A single tryptophan sits among the beta strands of the small ribosomal subunit protein bS6, with tyrosines and charged side chains for neighbors. That mixed surface is the target here, and the binder is an antibody Fv, altered round by round. Every structure and every shift in binding below is a prediction, with no measurement behind it.

The target sequence: MRHYETTYILRPNLGEEKFTEIIDRTNAIILNDGGSLIGLDRWGVKRLAYEIDKEIQGYYVYLNYAAPAKTVDEIERIFRIDDRVMRYLTVKLHDAINAADIEVEKQRLEEEVAARSRVQSEESETDEDKEFDDESLEDEENDE

The starting Fv: VH: QITLKESGPTLVKPTQTLTLTCTFSGFSLSTSNVRMSWIRQPPGKALEWLASINSDDNKYYNPSLKSRLTVTKDTSKNQVVLTMTNMDPVDTATYYCARRTGDGFDYWGQGTLVTVSS VL: DIQMTQSPSSLSTSVGDRVTITCRASQDIWESVAWYQQKPGKAPKLLIYDADNLESGVASRFSGSGSGTDFTFTISSLQPEDVATYFCQQPLTMLATFGQGTKLEIK

This is the structural model for those sequences.
């Protein structure tokens, strides 16, 4: 397993449903090869420095993941033939990421999710003891 | 109008854990376009990105430091917190909080110098 | 990671002179370069983004150009208040990387 970042730009006017379709397809390629998603960030619509394929804007997606090198080749092959993908860039962060490092990251994520769930449950139970976390409901949802 | 300010200890002993808080005003993290970030600069050296956190609680860490860093937020208090474990004298640096957009880091705090020594 | 290499590491020149600083990325980063000014003891200030766009409130004597791997930052006529360290940064990936800086001084 190697550690990668991929930034890709989608046509800006596809709509949320199509953005999600492309993102989910890309994520599935990683997961089907036994890889792991470390982070996904939708940077959103941003003005391009110059026109690409008659577009002056693009929808930026950032992906941080662990996968075999062949998985990156397949993702980029799919991007090359999809005219909804305007540009893409992959950076290798590490030549190897071992199972122990992956497990540490999974455990950190699980602990953060559990902490969010406890806060949300406490907020829904009562207002009289509302100071258990002090109004973190919307903040917790922003974590996702 | 937009301000960021770092707070926390300025002197830490080796092996201790550093906790820094960034308090910001003039904007809300509920916009999807910005990330709050921690960046450090050792005296006379280049800037080094440490961690970022967005409104959806997605967290990103410098891979060379990943086991030592935790970033969290409290959106109701407009705060972002960095925790860095097992401090060493080489970690002596000015620590900055910065707001990140797709174009770069558009607003910075004044920074806080953290010295790690016995 | 994407390495950003600046040249020169330091520069001493006269008020009114044209200043040119270069930055090279270790791989194609499109136009995704930002330039910062940092005065001693102060936080960096964003001057230029996307290679050639001035940040709001930045003086017009500052400019940038380039794409791919080679980028240039220019001060058309150096002013005394421009004494600072300047550095480039790629914001294209979450692991932001910075150039080592160019210290600019007045003779």
């Amino acid at each position: 397993m190697r550690h990668y970042e991929t930034t890709y730009i989608l046509r800006p006017n596809l709509g949320e449903e199509k953005f999600t379709e492309i993102i989910d397809r890309t994520n599935a390629i990683i997961l089907n090869d036994g890889g792991s998603l470390i982070g996904l960030d939708r940077w959103g619509v941003k003005r391009l420095a110059y026109e690409i394929d008659k577009e002056i804007q693009g929808y930026y997606v950032y992906l941080n993941y662990a996968a075999p090198a062949k998985t990156v080749d397949e993702i980029e092959r799919i991007f090359r033939i999809d005219d909804r993908v305007m540009r893409y860039l992959t950076v290798k962060l590490h030549d190897a990421i071992n199972a122990a490092d992956i497990e540490v990251e999974k455990q950190r994520l699980e602990e953060e999710v559990a902490a969010r769930s406890r806060v949300q449950s406490e907020e829904s139970e009562t207002d009289e003891d509302k100071e258990f976390d002090d109004e973190s409901l919307e903040d917790e949802e922003n974590d996702e | 109008q937009i301000t960021l300010k770092e707070s926390g200890p300025t002197l830490v002993k080796p092996t201790q854990t550093l906790t820094l808080t960034c308090t910001f005003s003039g904007f809300s993290l509920s916009t999807s376009n910005v990330r709050m970030s921690w960046i450090r600069q050792p005296p006379g050296k280049a800037l080094e990105w440490l961690a970022s956190i967005n409104s959806d609680d997605n967290k990103y860490y410098n891979p060379s430091l990943k086991s030592r860093l935790t970033v969290t937020k409290d959106t109701s208090k407009n705060q972002v917190v960095l925790t860095m474990t097992n401090m060493d004298p080489v970690d002596t640096a000015t620590y900055y909080c910065a707001r990140r957009t797709g174009d770069g880091f558009d607003y910075w705090g004044q920074g806080t110098l953290v010295t790690v020594s016995s | 990671d994407i390495q950003m290499t600046q040249s020169p590491s330091s520069l001493s020149t006269s008020v009114g002179d044209r200043v040119t600083i270069t930055c090279r990325a270790s791989q194609d980063i499109w136009e995704s370069v930002a330039w910062y000014q940092q005065k001693p003891g102060k936080a960096p200030k964003l001057l230029i983004y996307d290679a050639d766009n001035l940040e709001s409130g930045v003086a017009s004597r500052f400019s940038g150009s380039g794409s791919g791997t080679d980028f240039t930052f220019t001060i058309s006529s150096l002013q005394p208040e421009d004494v600072a360290t300047y550095f480039c940064q790629q914001p294209l990936t979450m692991l932001a990387t910075f150039g080592q800086g160019t210290k600019l001084e007045i003779k």

Antibody residues are marked HC or LC for heavy or light chain, and unmarked residues belong to the target. Numbering runs sequentially along each chain, with no antibody scheme applied. Each round starts from the parent sequence, meaning the best design so far.

What happens when LC Trp30, in CDR-L1, changes to Arg? Computed binding goes down sharply. In the parent sequence, the indole lies against Ile9, Arg87, Tyr88 and Leu89, whereas the variant has no reliable modelled placement on the target. Arginine probably covers this largely nonpolar patch poorly, and it would bring a positive charge close to Arg87.

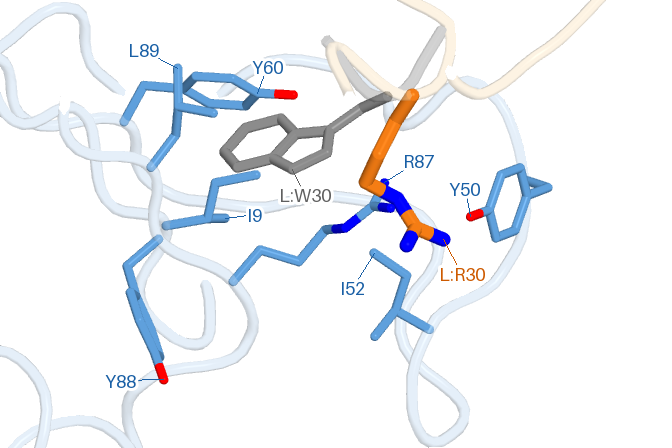
LC Trp30 to Arg is overlaid on the parent pose near Ile9, Arg87, Tyr88 and Leu89, with the old side chain gray, the new one orange and target residues blue. These views use one predicted model apiece and draw its polar contacts as dashes; the text goes by what most predictions agree on, which may be fewer bonds.

How does the Fv fare with HC Arg35 to Met and HC Asp56 to Arg together? It is a far poorer predicted binder, with no dependable pose. HC Arg35, in CDR-H1, normally forms a salt bridge with Asp41 and leans on Trp43, the lone tryptophan. HC Asp56, in CDR-H2, meets Asn142 in the target's acidic tail. Methionine cannot keep the salt bridge, but this round alone cannot divide the blame.

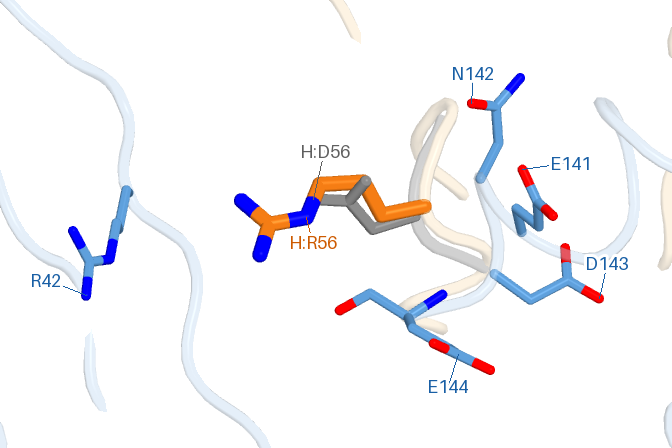
HC Asp56 to Arg is overlaid on the parent pose beside Arg42 and tail residues Glu141 through Glu144.

What if HC Asp56 to Arg is paired with HC Tyr60 to Phe, also in CDR-H2? The pair is computed to be favorable, and both changes enter the parent sequence. HC Arg56 makes a salt bridge with Glu135, a natural match for the acidic tail. HC Phe60 stays against Asp41 but gives up the tyrosine's contacts with Gly39 and Tyr62 and its hydrogen bond to the Leu40 backbone.

The Fv also moves, bringing HC Pro63 onto His3 while breaking the salt bridge from HC Lys59 to Glu112. Since HC Arg56 is acceptable here, the methionine becomes the likelier culprit in the previous round.

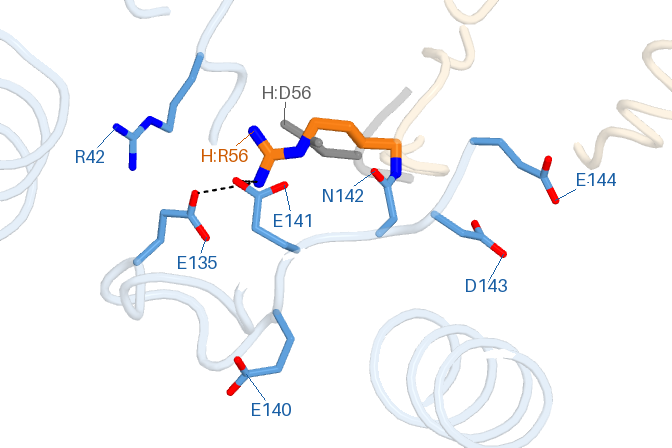
HC Asp56 to Arg is shown with Arg42, Glu135 and tail residues Glu140 through Glu144.

What does LC Leu92 to Trp do in CDR-L3? It is predicted to be very damaging. The leucine rests on Leu89 while its backbone hydrogen bonds to Thr7, and with tryptophan the model finds no convincing complex. A plausible reading is that a loop held this close to the sheet has no room for an indole.

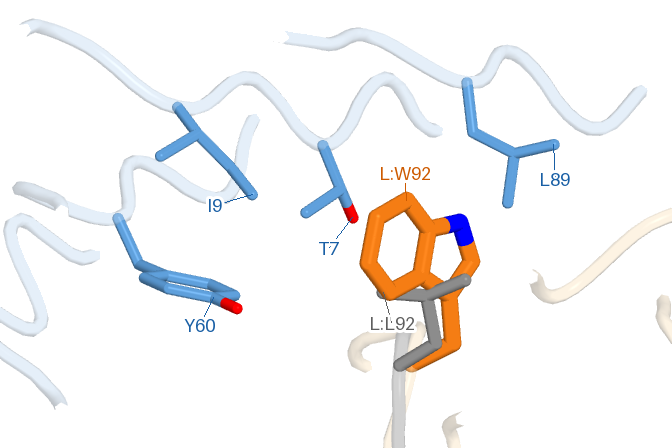
LC Leu92 to Trp is superimposed on the parent pose near Thr7, Ile9, Tyr60 and Leu89.

What comes of restoring the hydroxyl, with HC Phe60 to Tyr? Computed binding goes down, so phenylalanine stays. The tyrosine keeps the contact with Asp41 and adds a hydrogen bond to it, but HC Arg100 comes away from Trp43. The new bond may not repay that loss or the cost of stripping water from polar groups. This single change shows that phenylalanine is preferred in its own right.

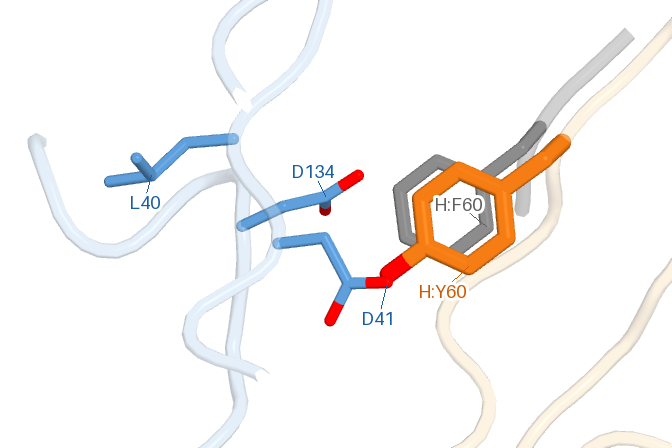
HC Phe60 to Tyr appears beside Leu40, Asp41 and Asp134.

How does a negative charge fare in CDR-L1, with LC Trp30 to Asp? By the model, this variant is much less likely to bind, and its placement is uncertain. Aspartate could in principle pair with Arg87, but it is probably too small and polar to replace the indole across Ile9, Tyr88 and Leu89.

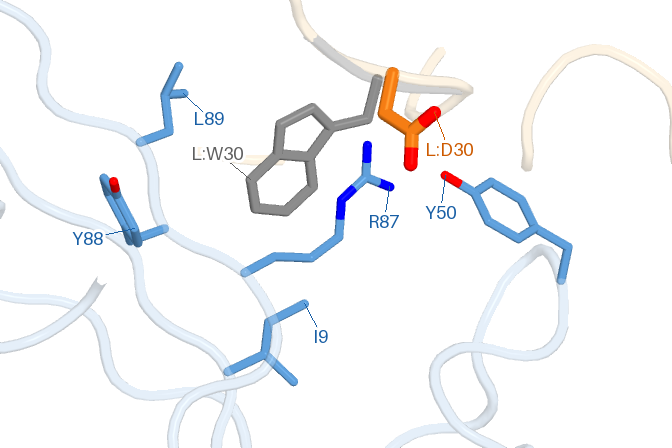
LC Trp30 to Asp is laid over the parent pose near Ile9, Arg87, Tyr88 and Leu89.

What is the effect of LC Met94 to Trp in CDR-L3? The change is computed to be strongly unfavorable. Methionine sits against Tyr62 and Asn64. Tryptophan keeps both and adds packing and a backbone hydrogen bond with Glu5, so the contacts do not explain the drop. A rigid ring may simply fit less comfortably than a flexible chain.

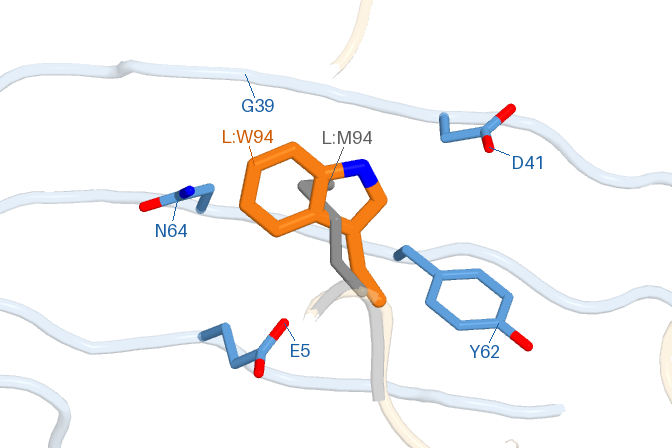
LC Met94 to Trp is shown among Glu5, Gly39, Asp41, Tyr62 and Asn64.

What about exchanging one aromatic for another, LC Trp30 to Tyr? Computed binding falls steeply, and no trustworthy pose emerges. With arginine, aspartate and tyrosine all faring badly, the patch around Ile9 and Leu89 seems to need the size and shape of the indole itself.

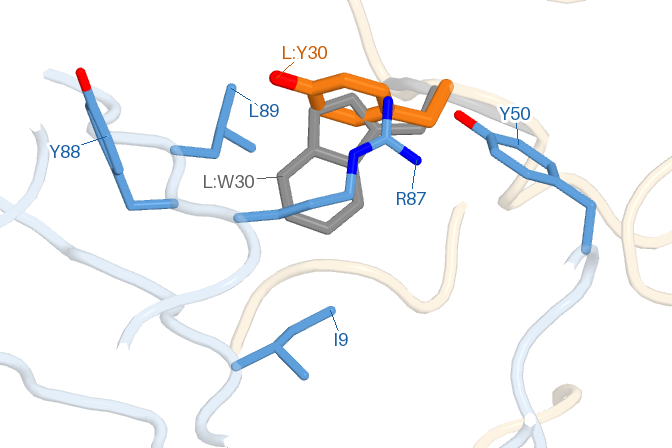
LC Trp30 to Tyr is overlaid on the parent pose with Ile9, Tyr50, Arg87, Tyr88 and Leu89.

How does CDR-H3 respond to HC Asp103 to Leu? The result is a poorer predicted binder. The aspartate forms a salt bridge with Lys46, while leucine finds no lasting partner. Hydrogen bonds appear from HC Asn58 to Arg116 and from the HC Gly102 backbone to Lys46, but they apparently do not make up for the lost charge pair.

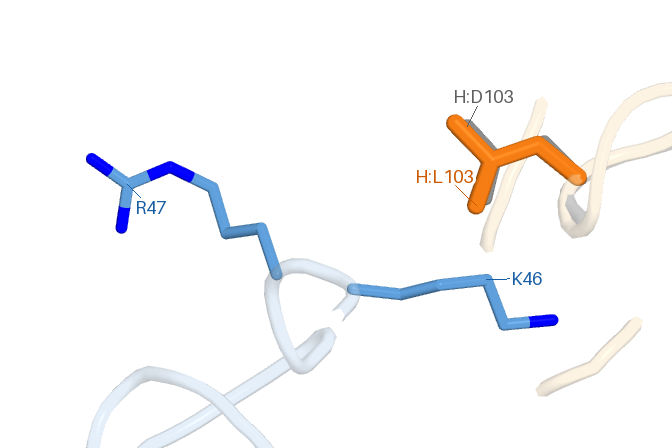
HC Asp103 to Leu is drawn next to Lys46 and Arg47.

What follows from adding positive charge to CDR-H2, with HC Ser55 to Lys and HC Phe60 to Arg? Together they are predicted to be severely damaging. The serine only grazes Asp143, and lysine makes no consistent contact. Arginine abandons the ring's place on Asp41 and merely brushes residues such as His3 and Asp95. The Fv shifts, gaining a salt bridge from HC Arg56 to Glu112 but losing light chain contacts with Thr90 and Ala49. Neither change can be blamed alone.

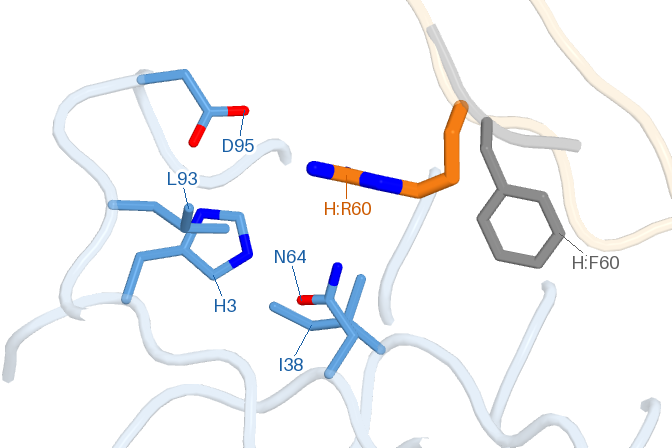
HC Phe60 to Arg is shown near His3, Ile38, Asn64, Leu93 and Asp95, with the parent laid onto the new pose.

And HC Phe60 to His combined with LC Met94 to Trp? Computed binding drops a long way. In a shifted pose, histidine still lies on Asp41, while tryptophan touches Glu5, Gly39 and Asn64 but lacks methionine's contact with Tyr62. The tryptophan is already costly alone, so this says little about histidine.

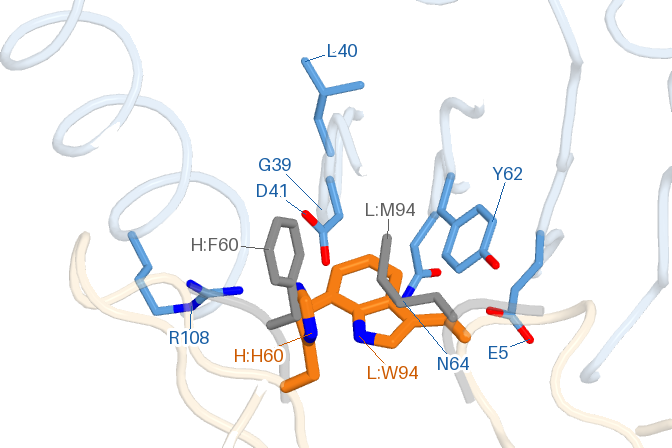
LC Met94 to Trp and HC Phe60 to His appear with Glu5, Gly39, Asp41, Tyr62 and Asn64.

What happens when CDR-H3 gains a side chain through HC Gly102 to Leu? The change is predicted to be advantageous and joins the parent sequence. Glycine scarcely reaches Trp43 and Lys46, but leucine nestles against both, along with the target's Tyr60 and Tyr62. It probably fills a vacant space lined by aromatic rings and the lysine's hydrocarbon stem. The LC Leu92 backbone also gains a hydrogen bond to Tyr62.

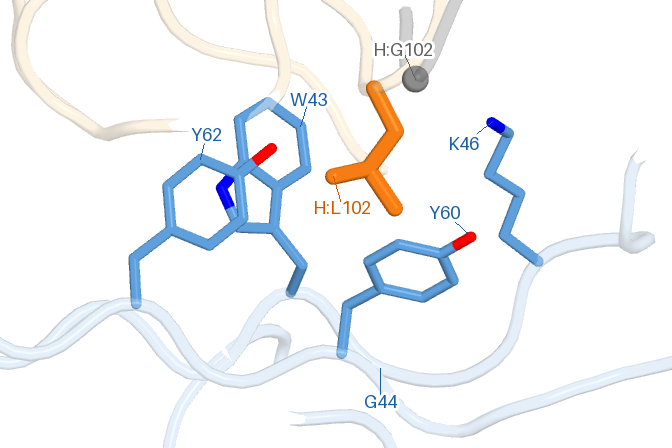
HC Gly102 to Leu is shown with the target's Trp43, Gly44, Lys46, Tyr60 and Tyr62.

Where do HC Arg100 to Val in CDR-H3 and LC Leu95 to Asn in CDR-L3 lead? They give a much poorer predicted binder. Asparagine preserves leucine's backbone hydrogen bond to Glu5, but valine hardly reaches Trp43, where the arginine rests. The pose moves, and both HC Leu102 and LC Pro91 lose hold of Tyr62. The valine looks suspect, though the pairing leaves that open.

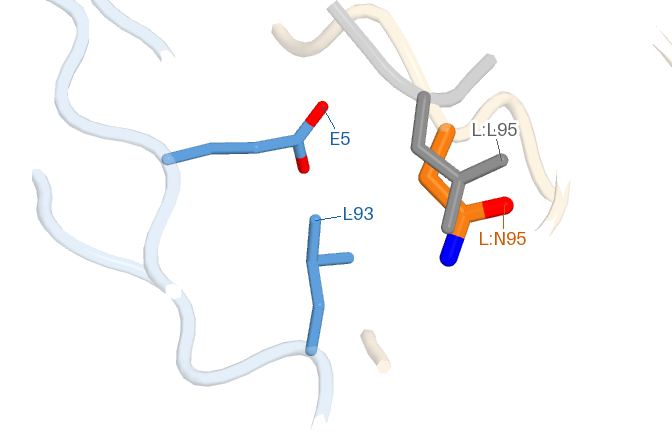
LC Leu95 to Asn is drawn beside Glu5 and Leu93.

What does reversing a charge in CDR-H1, HC Arg35 to Glu, do? It is computed to be highly unfavorable, leaving no credible docked arrangement. The salt bridge with Asp41 would become a meeting of like charges, and the arginine's contact with Trp43 would go too. Losing those interactions could also account for the earlier methionine variant.

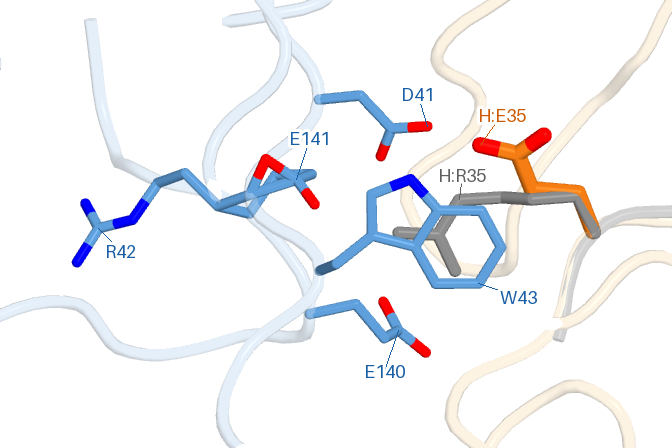
HC Arg35 to Glu is superimposed on the parent pose near Asp41, Arg42 and Trp43.

How does a more acidic CDR-H2 fare, with HC Arg56 to Asp and HC Asn58 to Asp? The pair is predicted to be tolerated, with binding about level, and the parent sequence is kept. By now HC Arg56 only skims Arg116, Val119, Glu123 and Glu138, and HC Asn58 is similarly loose. In the variant, HC Asp58 forms a salt bridge with Arg116, and the HC Asp56 backbone hydrogen bonds to it. With both charges nearby on the target, this edge seems to allow alternatives.

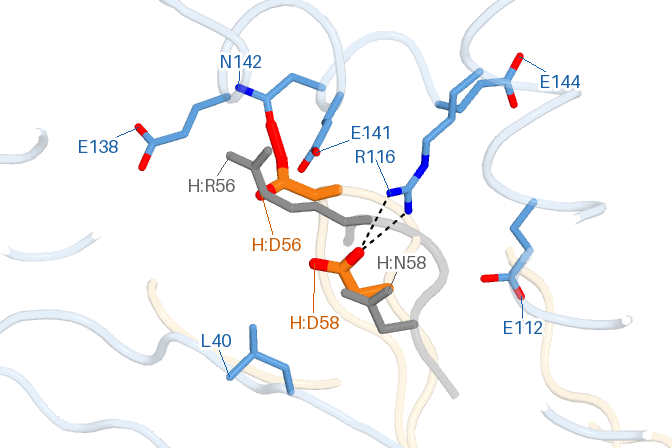
HC Arg56 to Asp and HC Asn58 to Asp appear with Leu40, Glu112, Arg116 and Glu138.

What about HC Arg56 to Ser alongside LC Thr93 to Asn in CDR-L3? The model makes this design less likely to bind. Serine has no stable contact, while asparagine turns threonine's glancing touches into a hydrogen bond with Glu5 and packing against Glu5 and Tyr62. However, the Fv shifts, and HC Leu102 and LC Pro91 part from Tyr62. Those losses may outweigh the local gain, whichever change causes them.

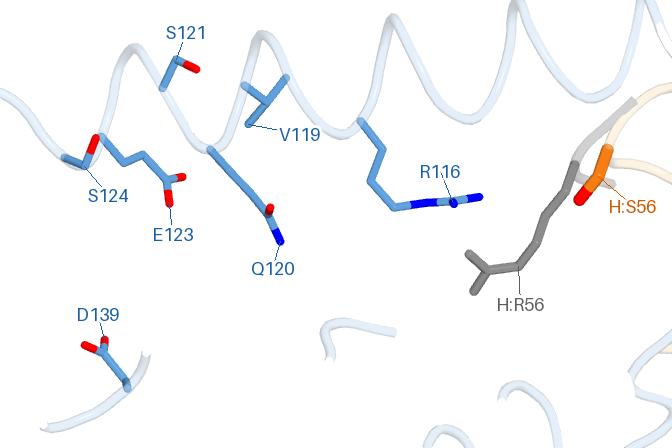
HC Arg56 to Ser is shown near Arg116, Val119, Glu123 and Asp139.

How does HC Arg100 to Leu play out on its own? Computed binding goes down heavily. Like valine, leucine makes only faint contact with Trp43, and the pose slides so that HC Leu102 and LC Pro91 lose Tyr62. New contacts elsewhere, including a salt bridge from HC Lys66 to Asp101, do not rescue it. Arginine's reach, and perhaps the attraction between a cation and an aromatic ring, may be what both shorter side chains lack.

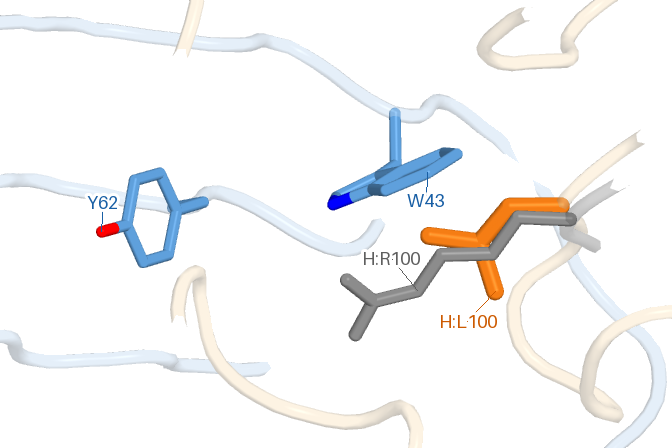
HC Arg100 to Leu is drawn with Trp43 and Tyr62.

The best design overall carries HC Asp56 to Arg, HC Tyr60 to Phe and HC Gly102 to Leu, with the light chain unchanged. It is a far better predicted binder than the starting Fv, and its interface is modelled with confidence.

Its sequence: VH: QITLKESGPTLVKPTQTLTLTCTFSGFSLSTSNVRMSWIRQPPGKALEWLASINSRDNKFYNPSLKSRLTVTKDTSKNQVVLTMTNMDPVDTATYYCARRTLDGFDYWGQGTLVTVSS VL: DIQMTQSPSSLSTSVGDRVTITCRASQDIWESVAWYQQKPGKAPKLLIYDADNLESGVASRFSGSGSGTDFTFTISSLQPEDVATYFCQQPLTMLATFGQGTKLEIK

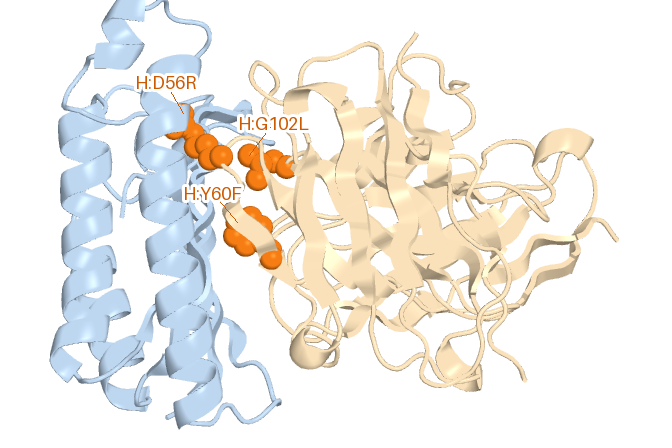
The whole final complex shows the target in pale blue and the Fv in pale orange, with side chains that differ from the start as orange spheres.

For this target, the predictions favor a heavy chain that surrounds Trp43. That means arginine at HC 35, which also pairs with Asp41, arginine at HC 100, and a nonpolar leucine at HC 102 reaching to the neighboring tyrosines. They also prefer aspartate at HC 103 for Lys46, and phenylalanine over tyrosine at HC 60. HC 56 and HC 58 look more negotiable.

On the light chain, the predictions favor tryptophan at LC 30 over the Ile9 and Leu89 patch, with leucine at LC 92 and methionine at LC 94 in a loop whose backbone bonds to Glu5 and Thr7. They argue against putting tryptophan at those two CDR-L3 positions, replacing the CDR-L1 indole, removing the charged partners of Asp41 and Lys46, or accepting a new hydrogen bond at the expense of packing around Trp43 and Tyr62.